A binding site that mixes acids, bases and nonpolar side chains poses a problem of placement: a charge that suits one neighbour may repel the next. Such a site, formed by helices and adjoining loops, lies on a DUF4332 domain-containing protein from Actinomycetes. The binder is an antibody Fv.

Target sequence: MSNVDAAVSRSCEMAHVENDLARIKGIGPKHAEVLKSIGVDSVKELRHRNAEKLKEMIETRHGKVIGLSVAECEDWISQAKALDS

Starting design: VH: DVQLQESGPSLVKPSQTLSLTCSVTGDSVTSHLWSWIRKFPGNRLEYMGYVGSTGRTNYNPSLKSRISITRDTSKNQYYLDLNSVTTEDTATYYCANLDYGYWGQGTLVTVSA VL: DIVLTQSPATLSVTPGNSVSLSCRASQSVDSILHWYQQKSHESPRLLIKYASESLSGIPSRFSGSGSGTDFTLSINSVETEDFGMYFCQQDYVYPDTFGGGTKLEIK

Predicted starting complex, target first:
Amino acid sequence: MSNVDAAVSRSCEMAHVENDLARIKGIGPKHAEVLKSIGVDSVKELRHRNAEKLKEMIETRHGKVIGLSVAECEDWISQAKALDS
Amino acid sequence: DVQLQESGPSLVKPSQTLSLTCSVTGDSVTSHLWSWIRKFPGNRLEYMGYVGSTGRTNYNPSLKSRISITRDTSKNQYYLDLNSVTTEDTATYYCANLDYGYWGQGTLVTVSA
Amino acid sequence: DIVLTQSPATLSVTPGNSVSLSCRASQSVDSILHWYQQKSHESPRLLIKYASESLSGIPSRFSGSGSGTDFTLSINSVETEDFGMYFCQQDYVYPDTFGGGTKLEIK
């Protein structure tokens, strides 16, 4: 399987995500859909969020997300800020 | 069945510190974002800030260093301190969790000589 | 800060008629815009989240629409208990901000 075919396959699986959130380790397609629903539809937007507020908004709209913690949200935001540079 | 109740003085003199307590029942002050909002005469609402589940705070820049929000987990309460008040701080103060839609009943604080 | 401008400031309506309340944001808030009702001597009551999301326990005559900068709260067939203040709130850019409110009163 070529690198082009692998890249196309991963892009197709993430076709439900119209933004670059897949660049963040730990953000899968379901996480990206959840983030989009609360106004976070890009790495640019994610880097400006507060981790505690982000977790609160996710939980109030979608209920408890297994494995989601303030620390995980902090990690996502740190990655987003690193990509901005 | 989450309930929030504000308490504190209804009259504060200029230059003093306005101190309010929010008592929370039905949930823990360590579980969510717990906020203070105030409503001025004329129906203008202002978001003041929150204390989060980790104990960290985030304040409206308009209040600069005048505001402090703290909590006491053993009493399941959180607090507002607003320093150096003026008559422009006269408002009804609410404790709230905006994301879940929980609000206290509000307490009017008048700042007057 | 994002400024939310509500219009009209006062809206007089006969019960049974339908009304629309406007909230306009100074910059895009995506769909992260919520609506509250506040009656005299009561705390605000959350009616609509995320511009259009219905909430349990809120009458179906309340609905919301819009995205970006222009938002509408619609009340179909206004009832006497609906009179009071209505506020929009954005939760897209910290700090959260509120509109100046629309007073819904009996005509």

All structures and binding effects here come from computation, not experiment. Numbering is sequential along each chain. Binder residues are marked heavy or light; unmarked residues belong to the target. Each round modifies the template, the best design so far.

Round 1 combines heavy L33F, heavy R56Y and light Y92F. Heavy Leu33 rests against Glu52, Lys53 and Glu56, heavy Arg56 forms salt bridges with Glu52 and Glu74, and light Tyr92 contacts Gly39 and Glu45. In this variant, predicted recognition of the target is far poorer than in the template. No reliable pose emerges. Losing the positive charge beside two glutamates is one plausible cause.

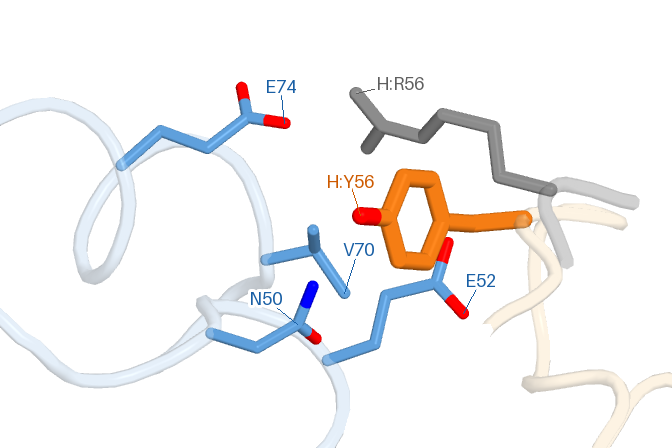
Heavy R56Y is overlaid on the template pose near Glu52 and Glu74, with the old side chain gray, the new one orange and target residues blue. These views use one predicted model apiece and draw its polar contacts as dashes; only those that persist from model to model count as bonds in the text.

Round 2 makes heavy H32R, heavy L33D and light Y92H. Heavy His32 and the backbone contact at heavy Leu33 provide hydrogen bonds to Glu56, while light Tyr92 meets Gly39 and Glu45. As for this trio, the binder ends up binding far worse in the model. Its position is uncertain, but an aspartate near Glu52 and Glu56 may be repelled.

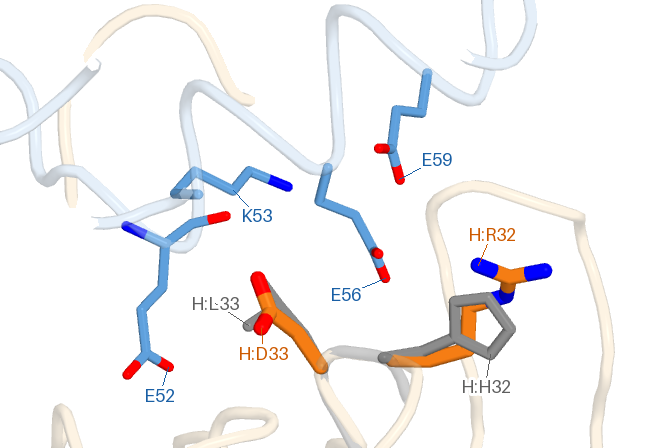
Heavy L33D and H32R are overlaid on the template pose near Glu52, Lys53 and Glu56.

Round 3 tests heavy R56E alone, reversing the charge that pairs with Glu52 and Glu74. Under R56E, predicted binding is far worse. No dependable pose is found, probably because repulsion among three carboxylates replaces the salt bridges.

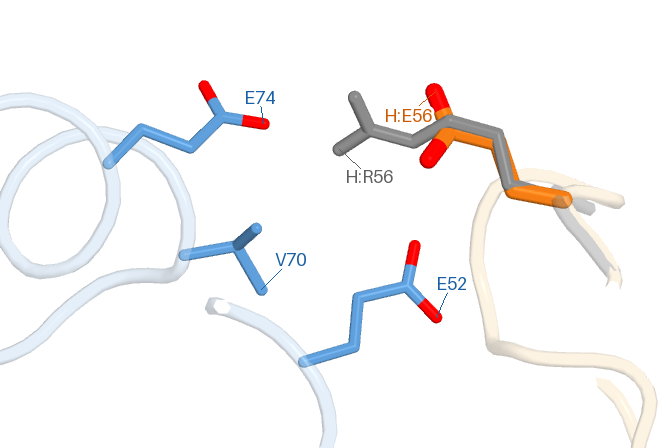
Heavy R56E is overlaid on the template pose beside Glu52, Val70 and Glu74.

Round 4 joins heavy S31G with light K49R and Y50H. Heavy Ser31 has no steady contact, light Lys49 in the framework grazes Thr60, and light Tyr50 lies against Ile38 and Arg61. In this variant, computed recognition is much poorer than in the template. Without a trustworthy pose, the contacts cannot say which substitution is responsible.

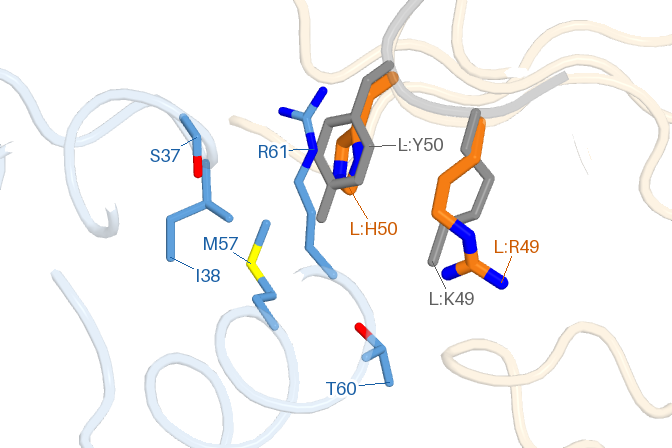
Light Y50H and K49R are overlaid on the template pose near Ile38, Thr60 and Arg61.

Round 5 introduces light D30H, Y92F and Y94D. Light Asp30 sits near the like charge of Asp41, light Tyr92 touches Gly39 and Glu45, and light Tyr94 makes no lasting contact. As for these substitutions, the binder is predicted to bind better, and all three enter the template. Light His30 only brushes Asp41. Light Phe92 packs against Gly39 and Arg49, with a backbone hydrogen bond to the latter, and light Asp96 gains a salt bridge to Lys53. Light Asp94 has no steady partner. Relief of repulsion may contribute, although no single change can be credited.

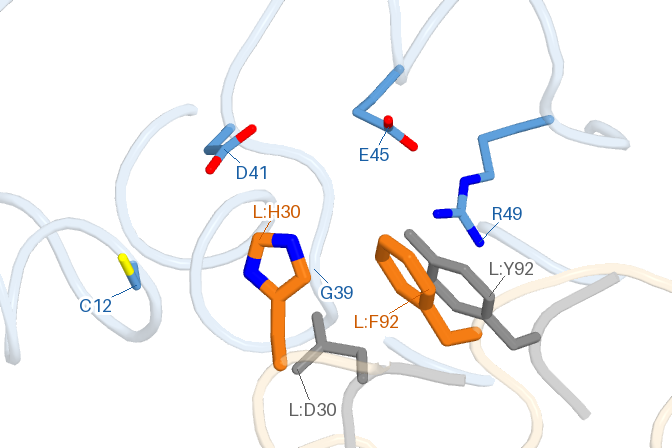
Light Y92F and D30H are shown with Gly39, Asp41, Glu45 and Arg49.

Round 6 pairs light S31D, at a serine with no regular contact, with light Y50A, which removes the ring from Ile38 and Arg61. Under this pair, modelled binding is essentially unaffected, so the template stays. Light Asp31 forms a salt bridge with Arg61, which light Ala50 scarcely reaches, and heavy Leu33 and Asn97 lose their hydrogen bonds to Glu56. Gains and losses may cancel.

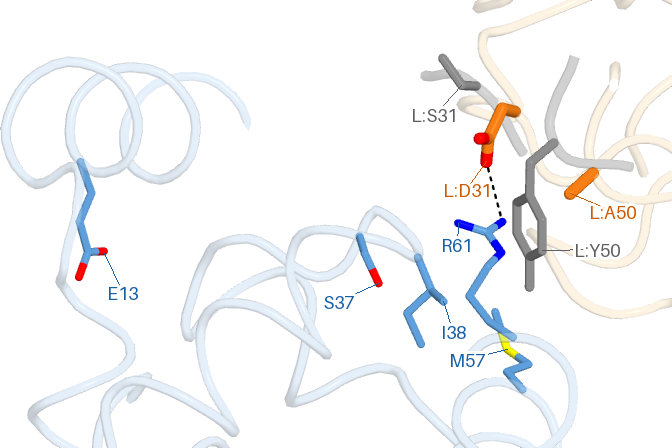
Light Y50A and S31D are shown with Ile38, Met57 and Arg61.

Round 7 makes heavy Y100L and light Y50L. The first tyrosine lies on Glu56 and Thr60, the second on Ile38 and Arg61. In the double leucine variant, predicted recognition is about equal to that of the template, which is retained. Heavy Leu100 keeps only Thr60, and light Leu50 only Ile38. New contacts from heavy Tyr50 to Glu52 and Lys53 may offset these and other losses.

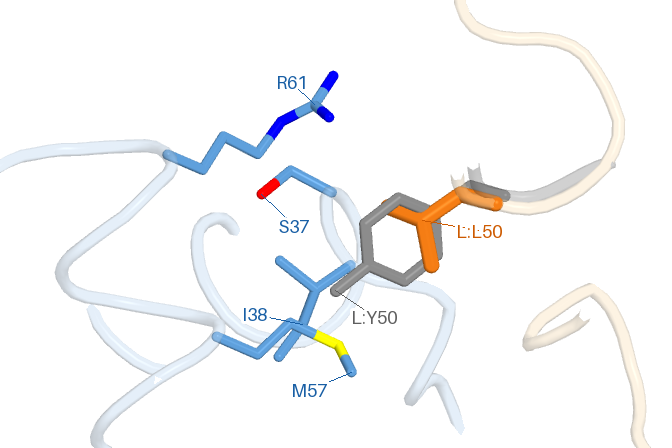
Light Y50L is shown near Ile38 and Arg61, with the template overlaid on the new pose.

Round 8 combines heavy D99M with light S31D. Heavy Asp99 presses against Thr60 and the similarly charged Glu56; light Ser31 has no stable contact. As for this pair, the binder ends up binding better in the model, and both are carried forward. Heavy Met99 packs across Lys53, Glu56, Met57 and Thr60, and light Asp31 pairs with Arg61, although light Asp91 loses its salt bridge to Lys53. A flexible, neutral side chain probably trades repulsion for packing, but the new bridge may share the credit.

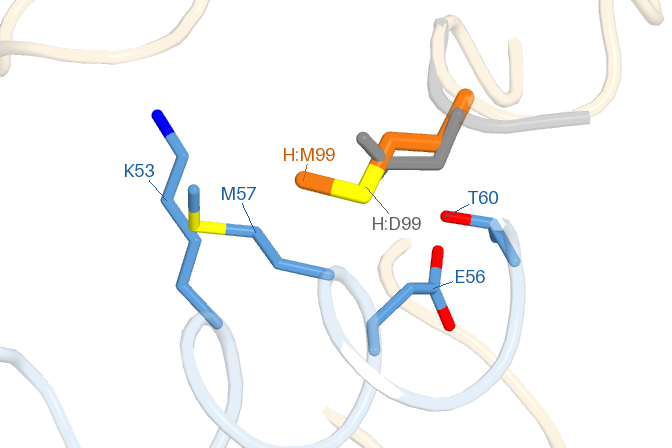
Heavy D99M is shown with Lys53, Glu56, Met57 and Thr60.

Round 9 tries light D91F and F92H. Light Asp91 now only skims Lys53 and Met57, while light Phe92 contacts Gly39, Glu45 and Arg49. Under these substitutions, predicted binding is about unchanged, and neither is kept. Light Phe91 settles against Met57. Light His92 retains Gly39 and hydrogen-bonds to Arg49, but no longer packs against Arg49 or Glu45. One position may gain what the other gives up.

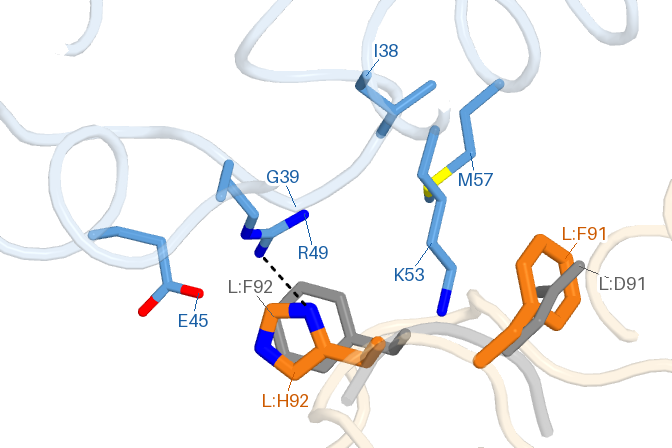
Light F92H and D91F are shown with Gly39, Glu45, Arg49 and Met57.

Round 10 makes light K49L and Y50E. The lysine grazes Thr60, and the tyrosine hydrogen-bonds to Thr60 and leans on Arg61. In this variant, computed recognition is far poorer than in the template. The pose shifts: light Glu50 lies against Ile38 and Met57, heavy Met99 leaves Thr60, and heavy Tyr50 leaves Lys53. A carboxylate against nonpolar side chains is probably costly, though the lysine's loss may matter too.

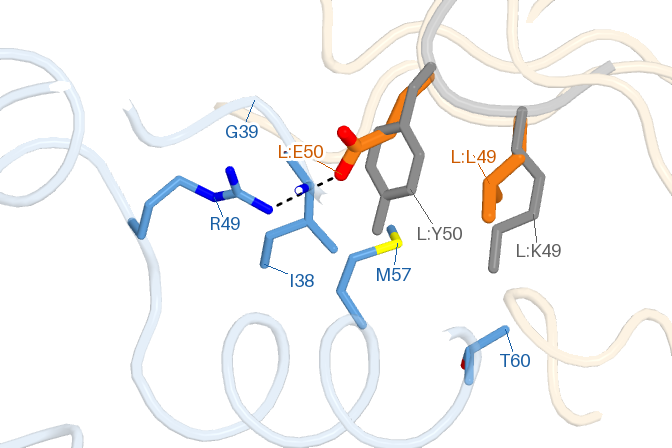
Light Y50E and K49L are shown near Ile38, Met57 and Thr60, with the template overlaid on the new pose.

Round 11 restores two aspartates through heavy M99D and light H30D, and adds light F92H. Heavy Met99 spans Lys53, Glu56, Met57 and Thr60; both light residues touch Gly39, and the phenylalanine also meets Glu45 and Arg49. As for this set, the binder is expected to bind far worse. No convincing pose results. Renewed repulsion near Glu56 and Asp41 is a reasonable suspicion.

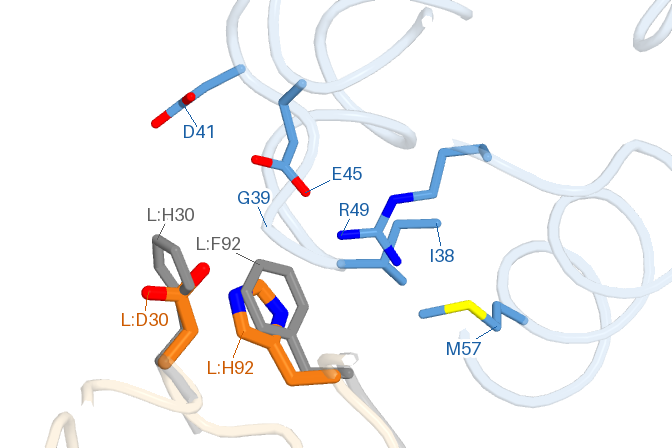
Light F92H and H30D are overlaid on the template pose near Gly39, Asp41 and Arg49.

Round 12 isolates heavy L33F. The leucine contacts Glu52, Lys53 and Glu56, with a backbone hydrogen bond to Glu56. Under L33F, predicted binding is worse. The ring still meets Lys53 and Glu56, but the Glu52 contact and the hydrogen bond disappear, suggesting that it is too bulky to sit as leucine does.

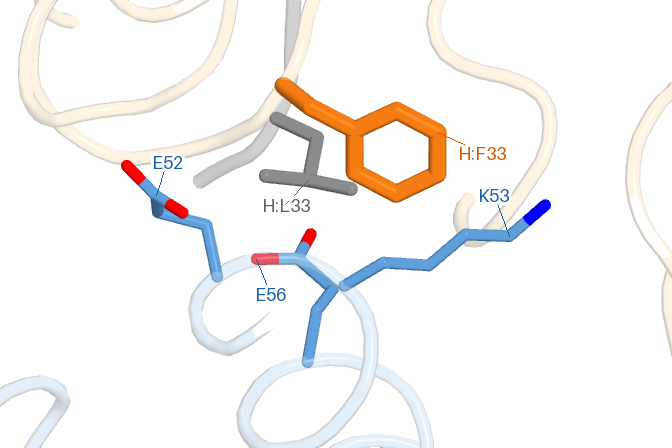
Heavy L33F is shown with Glu52, Lys53 and Glu56.

Round 13 brings together heavy M99H, light H30N and light D91Q. The methionine covers Lys53, Glu56, Met57 and Thr60, the histidine touches Gly39, and the aspartate skims Lys53 and Met57. In this variant, modelled recognition roughly equals that of the template, which stands. Heavy His99 keeps all but Lys53, light Asn30 hardly reaches Gly39, and light Gln91 makes a backbone hydrogen bond with Lys53. Avoiding an acid at heavy position 99 may matter more than having methionine itself.

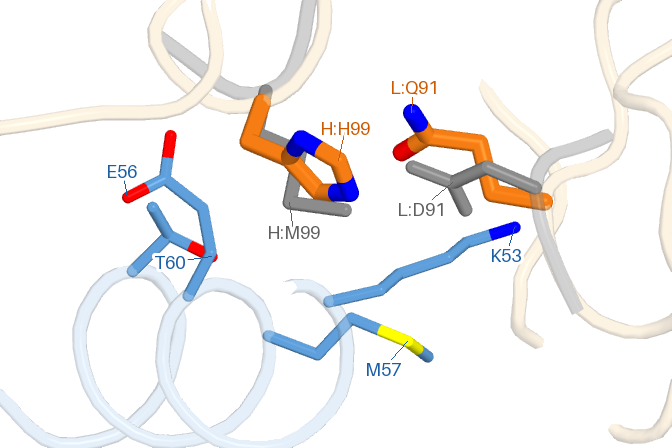
Heavy M99H and light D91Q are shown with Lys53, Glu56, Met57 and Thr60.

Round 14 tests light D91F alone, replacing the aspartate that skims Lys53 and Met57. As for D91F, the binder ends up with better predicted binding, and the variant becomes the template. Light Phe91 packs against Met57 and forms a backbone hydrogen bond with Lys53. Light Lys49 and Tyr50 gain hydrogen bonds to the backbones of Thr60 and Met57, respectively. An aromatic ring likely suits methionine better than an unpaired carboxylate does. By comparison, light F92H appears to cancel this benefit in round 9.

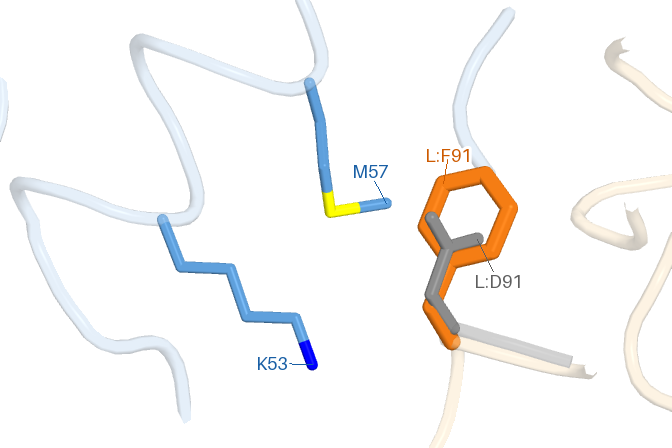
Light D91F is shown with Lys53 and Met57.

Round 15 makes heavy S53D, at a serine in slight contact with Glu52 and Val70. Under S53D, computed binding is largely unaffected, and the serine stays. The aspartate packs against both residues and forms a salt bridge with Lys55. The cost of shedding water and approaching Glu52 may consume that gain.

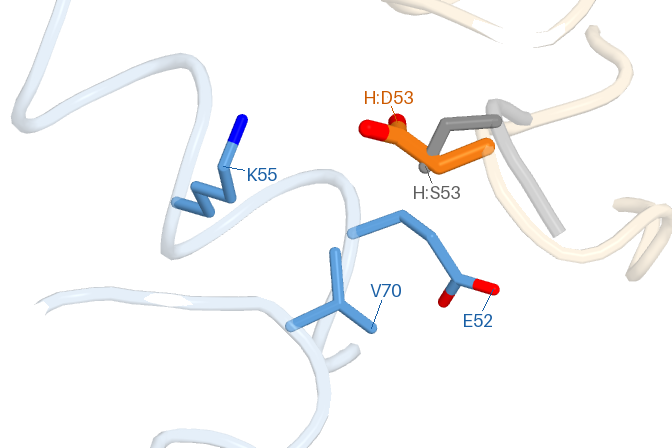
Heavy S53D is shown with Glu52, Lys55 and Val70.

Round 16 pairs heavy R56K with light I32L. The arginine bridges Glu52 and Glu74, and the isoleucine touches Ile38. In this variant, predicted recognition about matches that of the template, which is kept. Heavy Lys56 still lies against Glu52 but bridges only Glu74. Light Leu32 retains Ile38, while light Phe91 loses Met57. Set beside round 3, this suggests that positive charge matters more than the particular base.

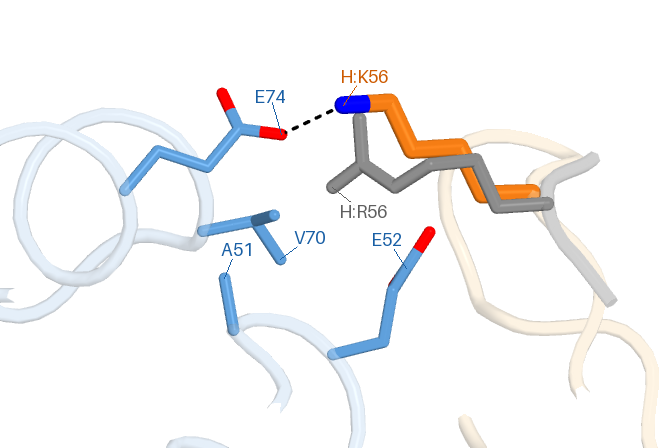
Heavy R56K is shown with Glu52, Val70 and Glu74.

Round 17 tries light V93D, at a valine without a steady contact. As for V93D, the binder is predicted to bind about as well as before, and the valine remains. The aspartate only brushes His48, Arg49 and Lys53, probably too loosely for its charge to help.

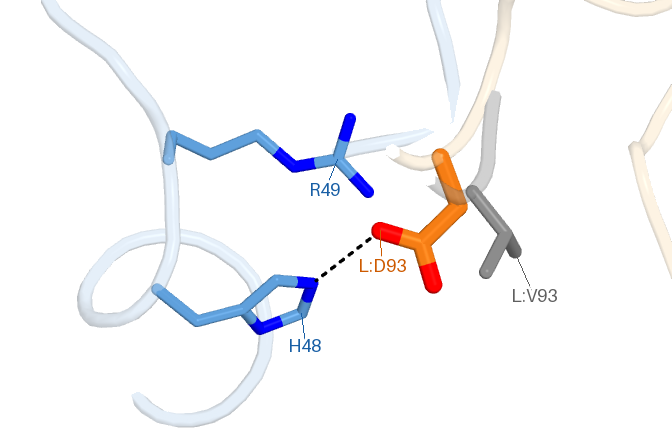
Light V93D is shown with His48 and Arg49.

Round 18 combines heavy T54Y and Y100K. The threonine hydrogen-bonds to Glu52 and packs against it and Val70; the tyrosine lies on Glu56 and Thr60. Under this pair, modelled binding is about the same, and neither is adopted. Heavy Tyr54 keeps both partners, now with a backbone hydrogen bond to Glu52, while heavy Lys100 has no steady contact. Heavy Arg56 loses its bridge to Glu52, and heavy Leu33 and Asn97 their hydrogen bonds to Glu56. The contacts do not explain why these losses cost so little.

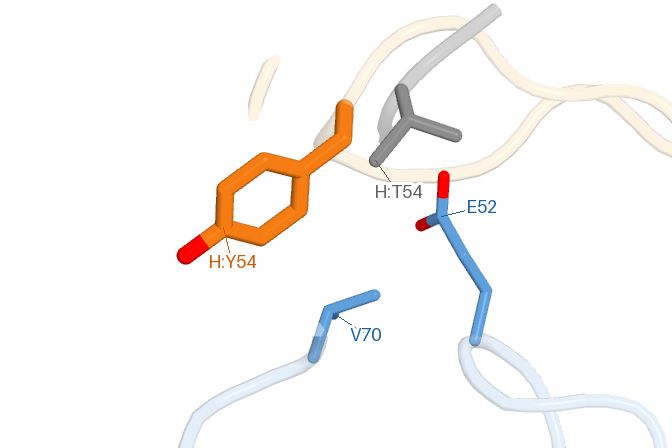
Heavy T54Y is shown with Glu52 and Val70.

The best design is the template from round 14, predicted to bind far better than the start. It carries heavy D99M and light D30H, S31D, D91F, Y92F and Y94D.

Final design: VH: DVQLQESGPSLVKPSQTLSLTCSVTGDSVTSHLWSWIRKFPGNRLEYMGYVGSTGRTNYNPSLKSRISITRDTSKNQYYLDLNSVTTEDTATYYCANLMYGYWGQGTLVTVSA VL: DIVLTQSPATLSVTPGNSVSLSCRASQSVHDILHWYQQKSHESPRLLIKYASESLSGIPSRFSGSGSGTDFTLSINSVETEDFGMYFCQQFFVDPDTFGGGTKLEIK

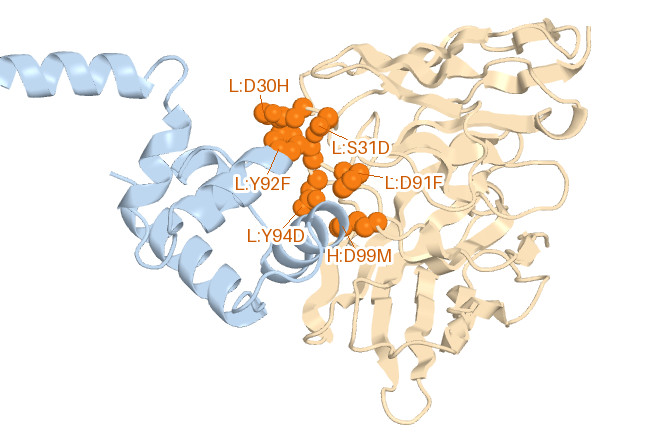
The whole final complex is shown with the target pale blue, the binder pale orange and side chains that differ from the start as orange spheres.

The predictions favor a binder that matches charge locally. Heavy position 56 calls for a base facing Glu52 and Glu74. Acids belong opposite the target's bases: in the final model, light Asp31 and Glu53 pair with Arg61, and light Asp94 and Asp96 with Lys53. Glu56 takes hydrogen bonds from heavy His32, Leu33 and Asn97.

For packing, they favor leucine at heavy 33, a neutral residue such as methionine at heavy 99, and phenylalanines at light 91, against Met57, and light 92, against Gly39 and Arg49. Heavy 53, 54 and 100 and light 32 and 93 appear more permissive, and light 50 accepts alanine or leucine in the combinations tested.

The clearest things to avoid are an acid at heavy 56 and a bulky ring at heavy 33. Less directly, the predictions argue against acids at heavy 33, heavy 99 and light 30, histidine at light 92, and replacing light Lys49 and Tyr50 together.